# Substitutions in an antibody Fv against a HigA family antitoxin

The starting design was an antibody Fv, modelled against a largely helical surface of a HigA family addiction module antitoxin from Comamonadaceae. All structures and binding outcomes here were computed, and none was tested by experiment.

Target sequence: MTALHTPPHPGEVLREYLPVDMSVTEVALRIGVSRQAFSKLLNGKAGVSAEMACRLASALQTRAEFWLSLQQAFDLWQVRQSGLPKVQRLAGLAKQ

Starting design: VH: QVQLVQSGAELKKPGASVKLSCKASGYTSRFPLVSWVKQATGQGLEWIGEIFTPIDLIYYNEKFKGRATLTADKSTSTAYMELRSLRSEDSAVYFCARKDFPDLGAIWGTGTTVTVSS VL: DIQMTQSPSSLSASVGDRVTITCKASDHIYDVLAWYQQKPGQAPRLLISGASNLQTGVPSRFSGSGTGKDYTLTISSLQPEDFATYYCQQSYSVPLTFGGGTKVEIK

In silico complex, binder last:
Amino acid sequence: MTALHTPPHPGEVLREYLPVDMSVTEVALRIGVSRQAFSKLLNGKAGVSAEMACRLASALQTRAEFWLSLQQAFDLWQVRQSGLPKVQRLAGLAKQ
Amino acid sequence: QVQLVQSGAELKKPGASVKLSCKASGYTSRFPLVSWVKQATGQGLEWIGEIFTPIDLIYYNEKFKGRATLTADKSTSTAYMELRSLRSEDSAVYFCARKDFPDLGAIWGTGTTVTVSS
Amino acid sequence: DIQMTQSPSSLSASVGDRVTITCKASDHIYDVLAWYQQKPGQAPRLLISGASNLQTGVPSRFSGSGTGKDYTLTISSLQPEDFATYYCQQSYSVPLTFGGGTKVEIK
Repeated sequence: MTALHTPPHPGEVLREYLPVDMSVTEVALRIGVSRQAFSKLLNGKAGVSAEMACRLASALQTRAEFWLSLQQAFDLWQVRQSGLPKVQRLAGLAKQ
Repeated sequence: QVQLVQSGAELKKPGASVKLSCKASGYTSRFPLVSWVKQATGQGLEWIGEIFTPIDLIYYNEKFKGRATLTADKSTSTAYMELRSLRSEDSAVYFCARKDFPDLGAIWGTGTTVTVSS
Repeated sequence: DIQMTQSPSSLSASVGDRVTITCKASDHIYDVLAWYQQKPGQAPRLLISGASNLQTGVPSRFSGSGTGKDYTLTISSLQPEDFATYYCQQSYSVPLTFGGGTKVEIK
């Protein structure tokens, strides 16, 4: 199997999309975020917020929804890998 | 140097389906974002959809939703676009394109001509 | 859907002329806009991304400007090889949309 079935963290995708020779500090400055916040995202220690998604969209000429969709895929995968606790139904309680 | 090699011309009848391929050759990113664009003869450009191939994250232009299917084979670096229930107005050149990060450039295939005639 | 209204639809100009092509978006696209050149029988070639960022290998006579909804491609001194159709494209919102194109003819 050569296909990636585990969603990458958005930070992993972002690393490959950034200029190789530009420092994390310079990128953070250009997109208007703190170096610490940006570094956490790149290292998979923070997710992409809606505000960050909009900044990345302008910086990388992508849609903000693309970054949020990556985050959604990763977050759902992460929960599913941990196992869901038993959850009682709210719908379908009418007799039977 | 990355090149996008597209499959050859197709002649189809109305109601048929066509599946076009777009193979990346040369060095490729682990995280390709591949778009498909239609251009009817003498007409402008129309976006069909895009696929982020590592997890098959797909967005369609609503105009093509239900008839177009985007897929990818990550092992061969090939993206596919299938168009079903073909009509004469589907006669066009179909391009694949990929954004070239980090330069924000674009890499385009040479296009595949699809002709739909009775 | 964000529609891109491109004008003029065609123009004819002499070598050395300054050429200006405009695109108006139906809603704000926050500079998520590209300009393409297409010659007959070829795929589109990216000239400008981010409204104003000239791509590597594109001659400096091409420039882009604008913000918000209104964007402009300028060719400062038209050359014979600039005969082509030019398209703007927004990629801010799905569906991604192109302008209708501007055919530039050189006398």

Numbering runs sequentially along each chain, not by an antibody scheme. Binder residues are marked VH or VL, and unmarked residues belong to the target.

VH Phe31 lay against Pro8, Glu12, Val13, Glu16 and Tyr17, while VH Phe52 covered Val13, Phe66 and Leu70. Target Arg63 formed a salt bridge with VH Glu50 and was flanked by VH Tyr59, VL Val94 and VL Leu96. The VL backbone hydrogen-bonded to Gln61. This Fv was the first working design, and each step was made on, and compared with, the working design of the time.

1. With VH Phe52Tyr and VH Phe101Gln, the Fv was predicted to bind far less tightly than the working design. VH Tyr52 kept Phe66 but lost Val13 and Leu70. VH Phe101 had rested on Tyr17 and Thr62, whereas the glutamine only grazed Glu16 and Leu18. Both substitutions made a packing side chain more polar, and this step could not separate their effects. Neither was kept.

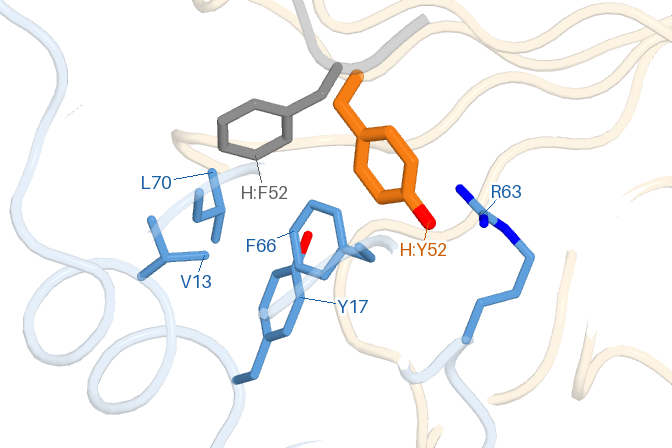
VH Phe52Tyr, with the old side chain gray, the new one orange, and target Val13, Tyr17, Arg63, Phe66 and Leu70 blue. These views use one predicted model apiece and draw its polar contacts as dashes; only those that persist from model to model count as bonds in the text.

2. VH Pro102Phe seemed inconsequential for predicted binding. The proline had touched Leu18 and Pro19, while the phenylalanine found no lasting partner, which suggested that those contacts contributed little. The proline stayed.

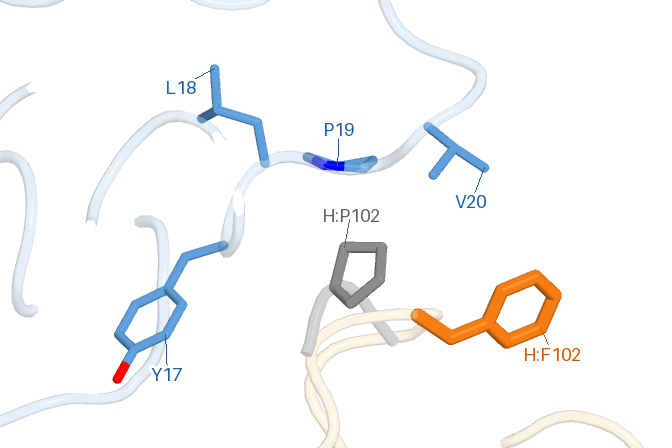
VH Pro102Phe beside target Tyr17, Leu18, Pro19 and Val20.

3. VH Phe31Ile — computed call: far worse. The phenylalanine had spanned the patch from Pro8 to Tyr17, with its backbone hydrogen-bonded to Tyr17. Isoleucine held none of this, and the salt bridge from VH Arg30 to Glu12 also went. A shorter, branched side chain probably could not replace the broad face of a ring. It was dropped.

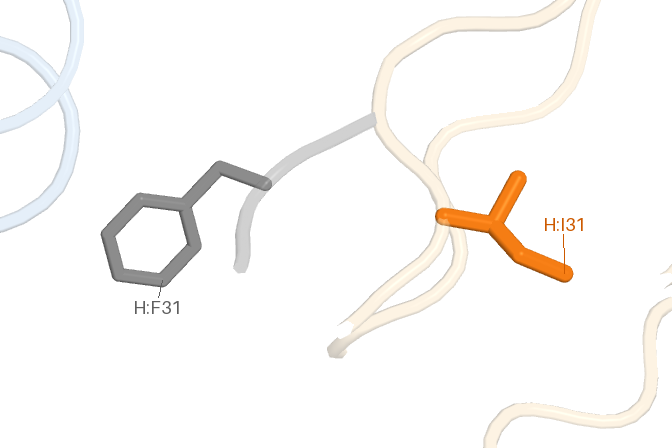
VH Phe31Ile, with the earlier binder superimposed on the variant's pose.

4. The VL Val94Lys variant was predicted to bind far less tightly than the working design. Valine had sat against Arg63, but the variant could not be placed reliably on the target, so its contacts were unknown. Repulsion between lysine and Arg63 was a plausible cause. The valine stayed.

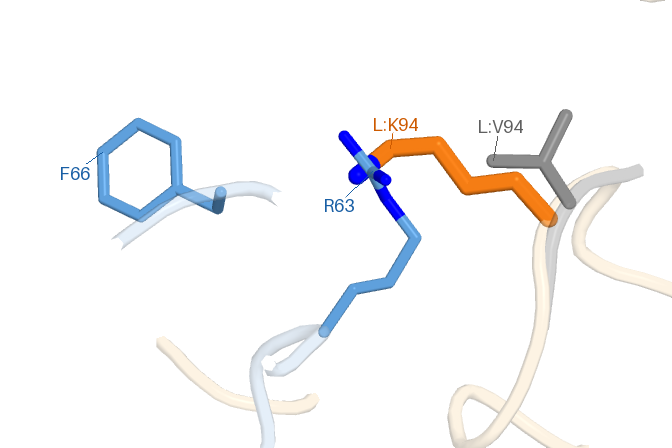
VL Val94Lys superimposed on the earlier design's pose, with target Arg63 and Phe66.

5. VH Phe52Tyr, placed alone in the working design, appeared highly unfavorable to modelled binding. Tyrosine still reached Val13, Phe66 and Leu70, although VH Phe31 lost its packing against Tyr17. So small a change in contacts did not fully explain the result, but burying a hydroxyl on a nonpolar patch may have been costly. This substitution thus sufficed for a large setback without its partner from step 1, and it was discarded.

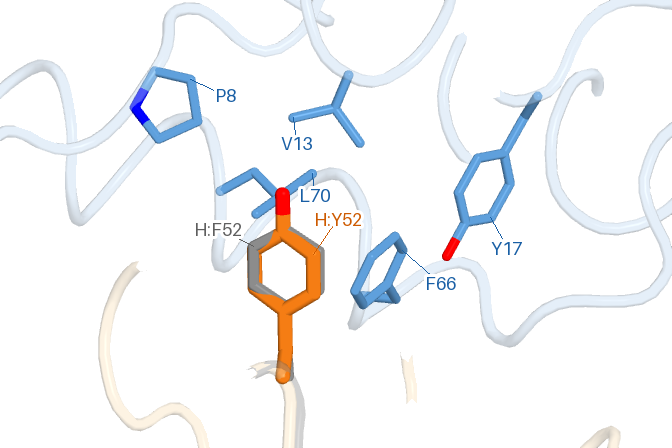
VH Phe52Tyr among target Pro8, Val13, Tyr17, Phe66 and Leu70.

6. VH Phe52Leu — predicted call: worse. Leucine kept Phe66 but not Val13 or Leu70, and VH Phe31 again lost its packing on Tyr17. New contacts from VH Ile55 to Pro8 and VH Leu57 to Leu70 did not compensate. Leucine apparently had suitable nonpolar chemistry but too little reach, and the phenylalanine remained.

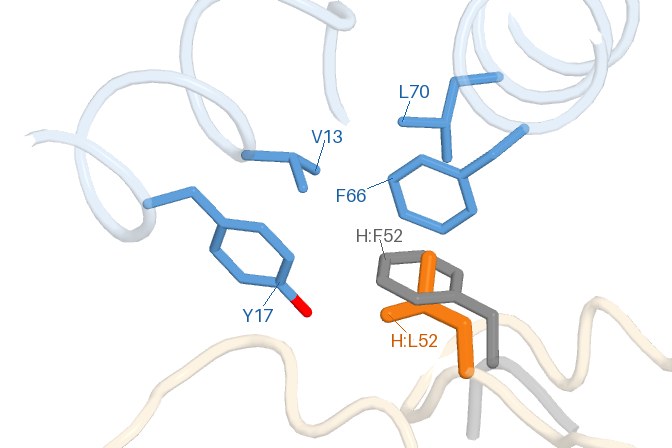
VH Phe52Leu with target Val13, Tyr17, Phe66 and Leu70.

7. The VH Lys99Val variant was expected to bind about as tightly as the working design. Lysine had hydrogen-bonded to the backbone of Gln61, and valine made no persistent contact. That bond seemed to bring little net benefit, perhaps because lysine had to shed water to form it. The substitution was not adopted.

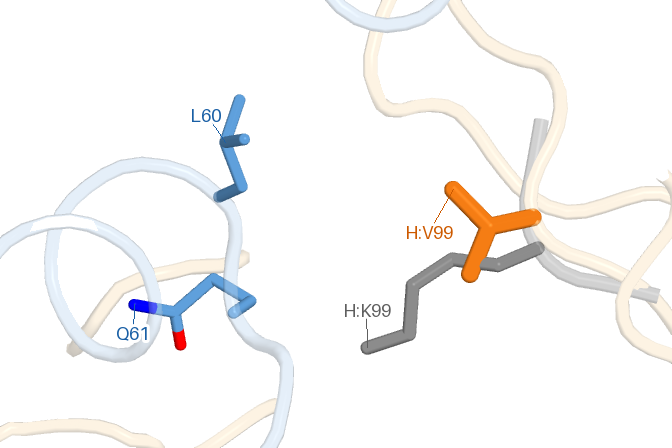
VH Lys99Val near target Leu60 and Gln61.

8. VL Leu96Asp seemed favorable to predicted binding. Where leucine had simply leaned on Arg63, aspartate formed a salt bridge with it. VH Ile55 gained contacts with Ser69, Leu70 and Ala73, while VH Phe101 left Tyr17 and the hydrogen bonds from VH Tyr59 to Ser69 and from the VL Asp31 backbone to Gln61 were lost. Pairing the arginine's charge probably outweighed these losses. VL Asp96 entered the working design.

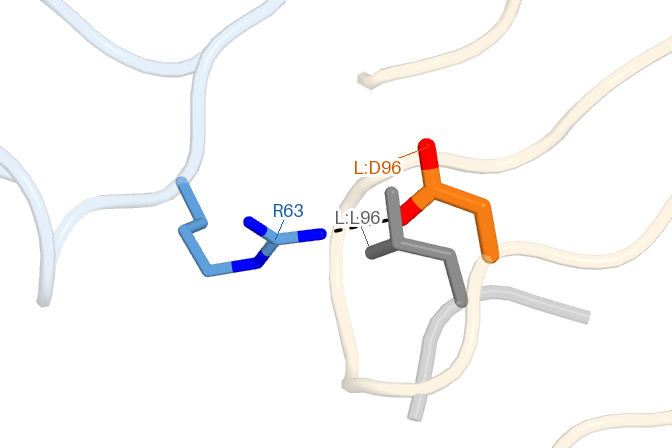
VL Leu96Asp and target Arg63.

9. VL Ser91Trp — computed call: no appreciable difference. Serine had only brushed Gln61, Thr62 and Arg63, whereas tryptophan settled against Gln61. Hydrogen bonds appeared from VH Ser29 to Glu16 and VH Tyr59 to Ser69, and VH Phe101 regained Tyr17, but its loop neighbors lost packing on Tyr17 and Pro19. Gains and losses may have cancelled, and the serine stayed.

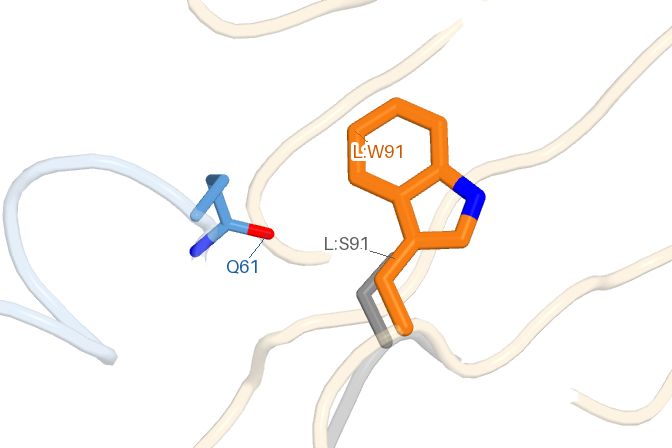
VL Ser91Trp and target Gln61.

10. The VL Val94Ser variant was predicted to bind more tightly than the working design. Valine's contact with Arg63 gave way to a hydrogen bond from the serine's backbone to Glu65. VH Tyr59 picked up Glu65 and recovered its bond to Ser69, and VH Lys74 bonded to His5, while VH Ile55 lost the contacts gained in step 8. A small, uncharged residue may have let the loop approach Glu65 without putting positive charge beside Arg63, as lysine would have. VL Ser94 was carried forward.

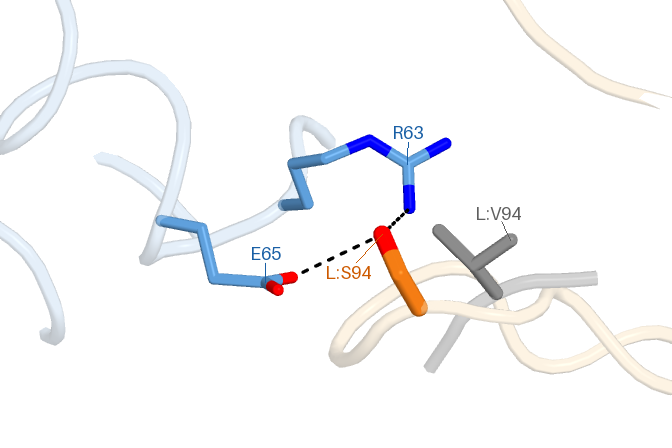
VL Val94Ser beside target Arg63 and Glu65.

11. VL Leu33Asn appeared to matter little for modelled binding. Both residues hydrogen-bonded to Gln61 through their backbone, which probably explained why the side chain could change. The bond from VH Lys74 to His5 disappeared without evident cost. The leucine was retained.

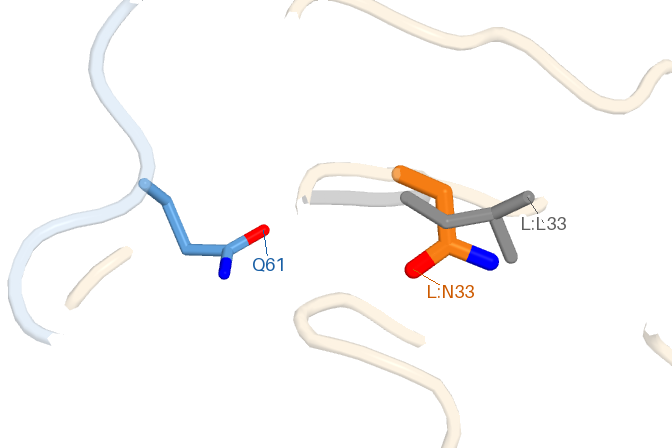
VL Leu33Asn near target Gln61.

12. VH Leu57Thr with VL Asp96Trp — predicted call: worse. VH Leu57 had lain on Phe66 and Ser69, but threonine scarcely reached Ser69. Tryptophan touched Arg63 without the salt bridge, and VH Tyr59 lost its packing on Arg63 and Glu65 and its bond to Ser69, although VL Ser93 gained a bond to Glu65. Lost charge pairing would fit step 8, but either substitution could have contributed. Both were dropped.

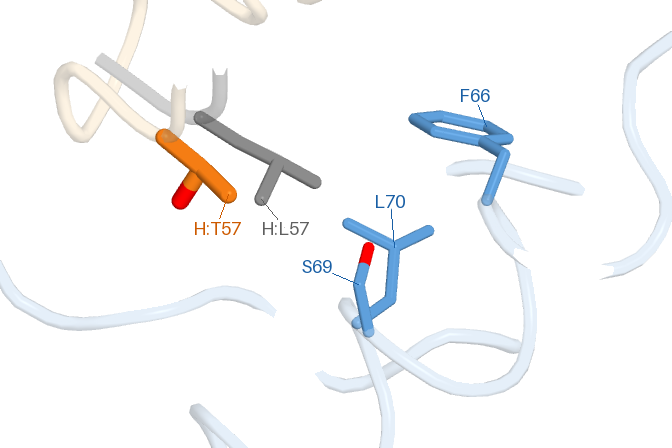
VH Leu57Thr with target Phe66, Ser69 and Leu70.

13. With VH Phe52Arg and VL Ser91Asp, the Fv was computed to bind far less tightly than the working design. Arginine kept Phe66 and hydrogen-bonded to Tyr17 but gave up Val13 and Leu70, and VH Phe31 came away from Pro8 and Glu12. VL Ser91 had by then formed a backbone-to-backbone bond with Arg63, whereas aspartate only skimmed that loop. Charge on the nonpolar patch was a likely liability, though neither substitution was tested alone. Neither was kept.

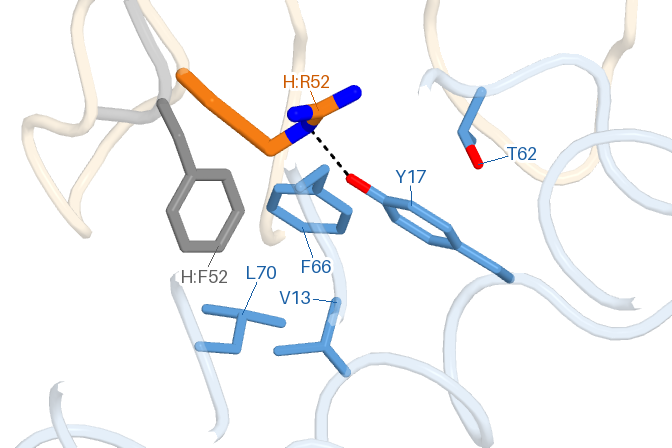
VH Phe52Arg among target Val13, Tyr17, Thr62, Phe66 and Leu70.

14. VH Tyr59His seemed strongly unfavorable to predicted binding. Histidine preserved the packing on Arg63 and Glu65 and the bond to Ser69, but not tyrosine's hydrogen bonds to the backbone of Glu65 and Phe66. Its shorter side chain probably could not reach them. Farther off, VH Arg30 traded its Glu12 salt bridge for a bond to the Glu16 backbone, and VH Phe31 lost Pro8 and Glu12. The tyrosine stayed.

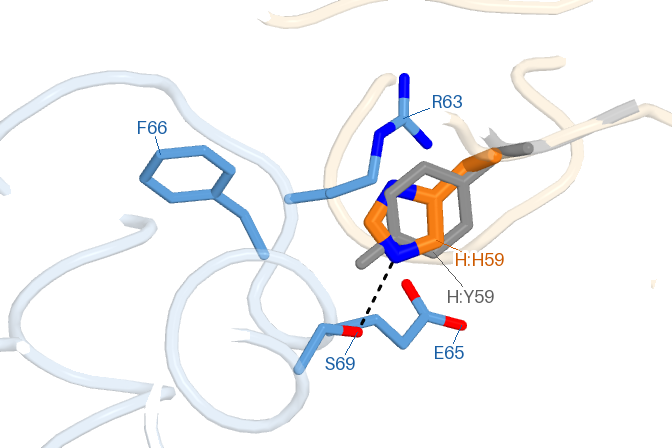
VH Tyr59His with target Arg63, Glu65, Phe66 and Ser69.

15. VH Phe31Tyr with VH Asp103Ser — computed call: better. Tyrosine preserved the ring's packing on Pro8, Val13, Glu16 and Tyr17 and the backbone bond to Tyr17, and it now hydrogen-bonded to Glu12. VH position 103 had no stable target contact before or after, and VH Lys74 lost its bond to His5. The new hydroxyl offered a plausible explanation, but removing the aspartate's charge could also have helped. Both substitutions were kept.

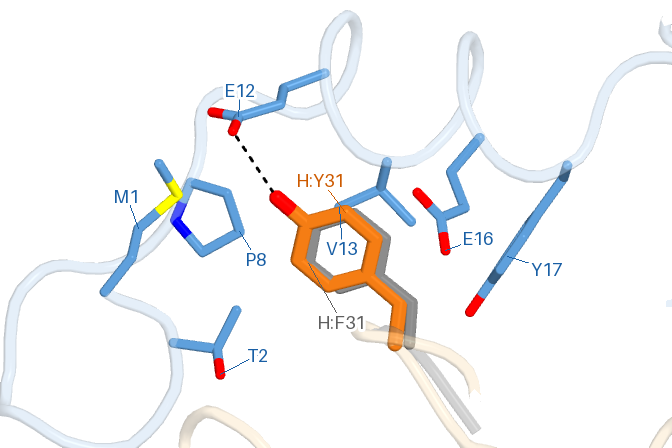
VH Phe31Tyr with target residues including Pro8, Glu12, Val13, Glu16 and Tyr17.

The best design overall carried VH Phe31Tyr, VH Asp103Ser, VL Val94Ser and VL Leu96Asp. Its predicted binding was far better than that of the starting design, and its interface was modelled with confidence.

Final design: VH: QVQLVQSGAELKKPGASVKLSCKASGYTSRYPLVSWVKQATGQGLEWIGEIFTPIDLIYYNEKFKGRATLTADKSTSTAYMELRSLRSEDSAVYFCARKDFPSLGAIWGTGTTVTVSS VL: DIQMTQSPSSLSASVGDRVTITCKASDHIYDVLAWYQQKPGQAPRLLISGASNLQTGVPSRFSGSGTGKDYTLTISSLQPEDFATYYCQQSYSSPDTFGGGTKVEIK

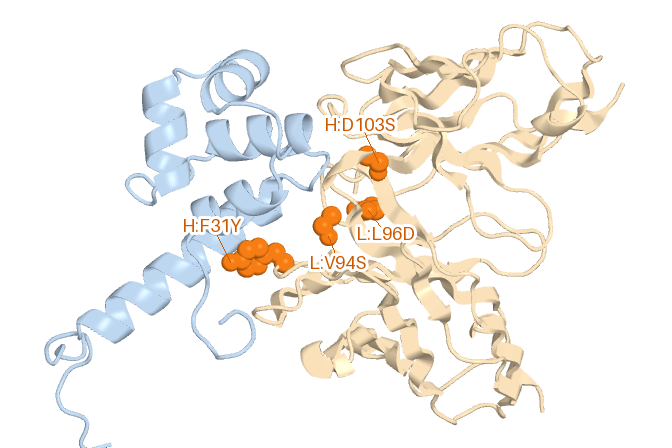
The final complex, with the target pale blue, the binder pale orange, and the side chains that differ from the start as orange spheres.

Against this target, the predictions favored an interface carried by aromatic VH residues and by charge pairing at Arg63. VH position 52 did best with phenylalanine across Val13, Phe66 and Leu70, and VH position 59 with tyrosine reaching the backbone of Glu65 and Phe66. VH position 31 favored an aromatic ring, with tyrosine able to bond to Glu12, although its benefit was seen only alongside VH Ser103. Around Arg63, the preferred residues were aspartate at VL position 96, joining VH Glu50, and a small, neutral serine at VL position 94. VH positions 99 and 102 and VL positions 33 and 91 tolerated the single substitutions tried. The predictions argued against a smaller or more polar residue at VH position 52, losing the ring at VH position 31, shortening VH Tyr59, and placing positive charge beside Arg63.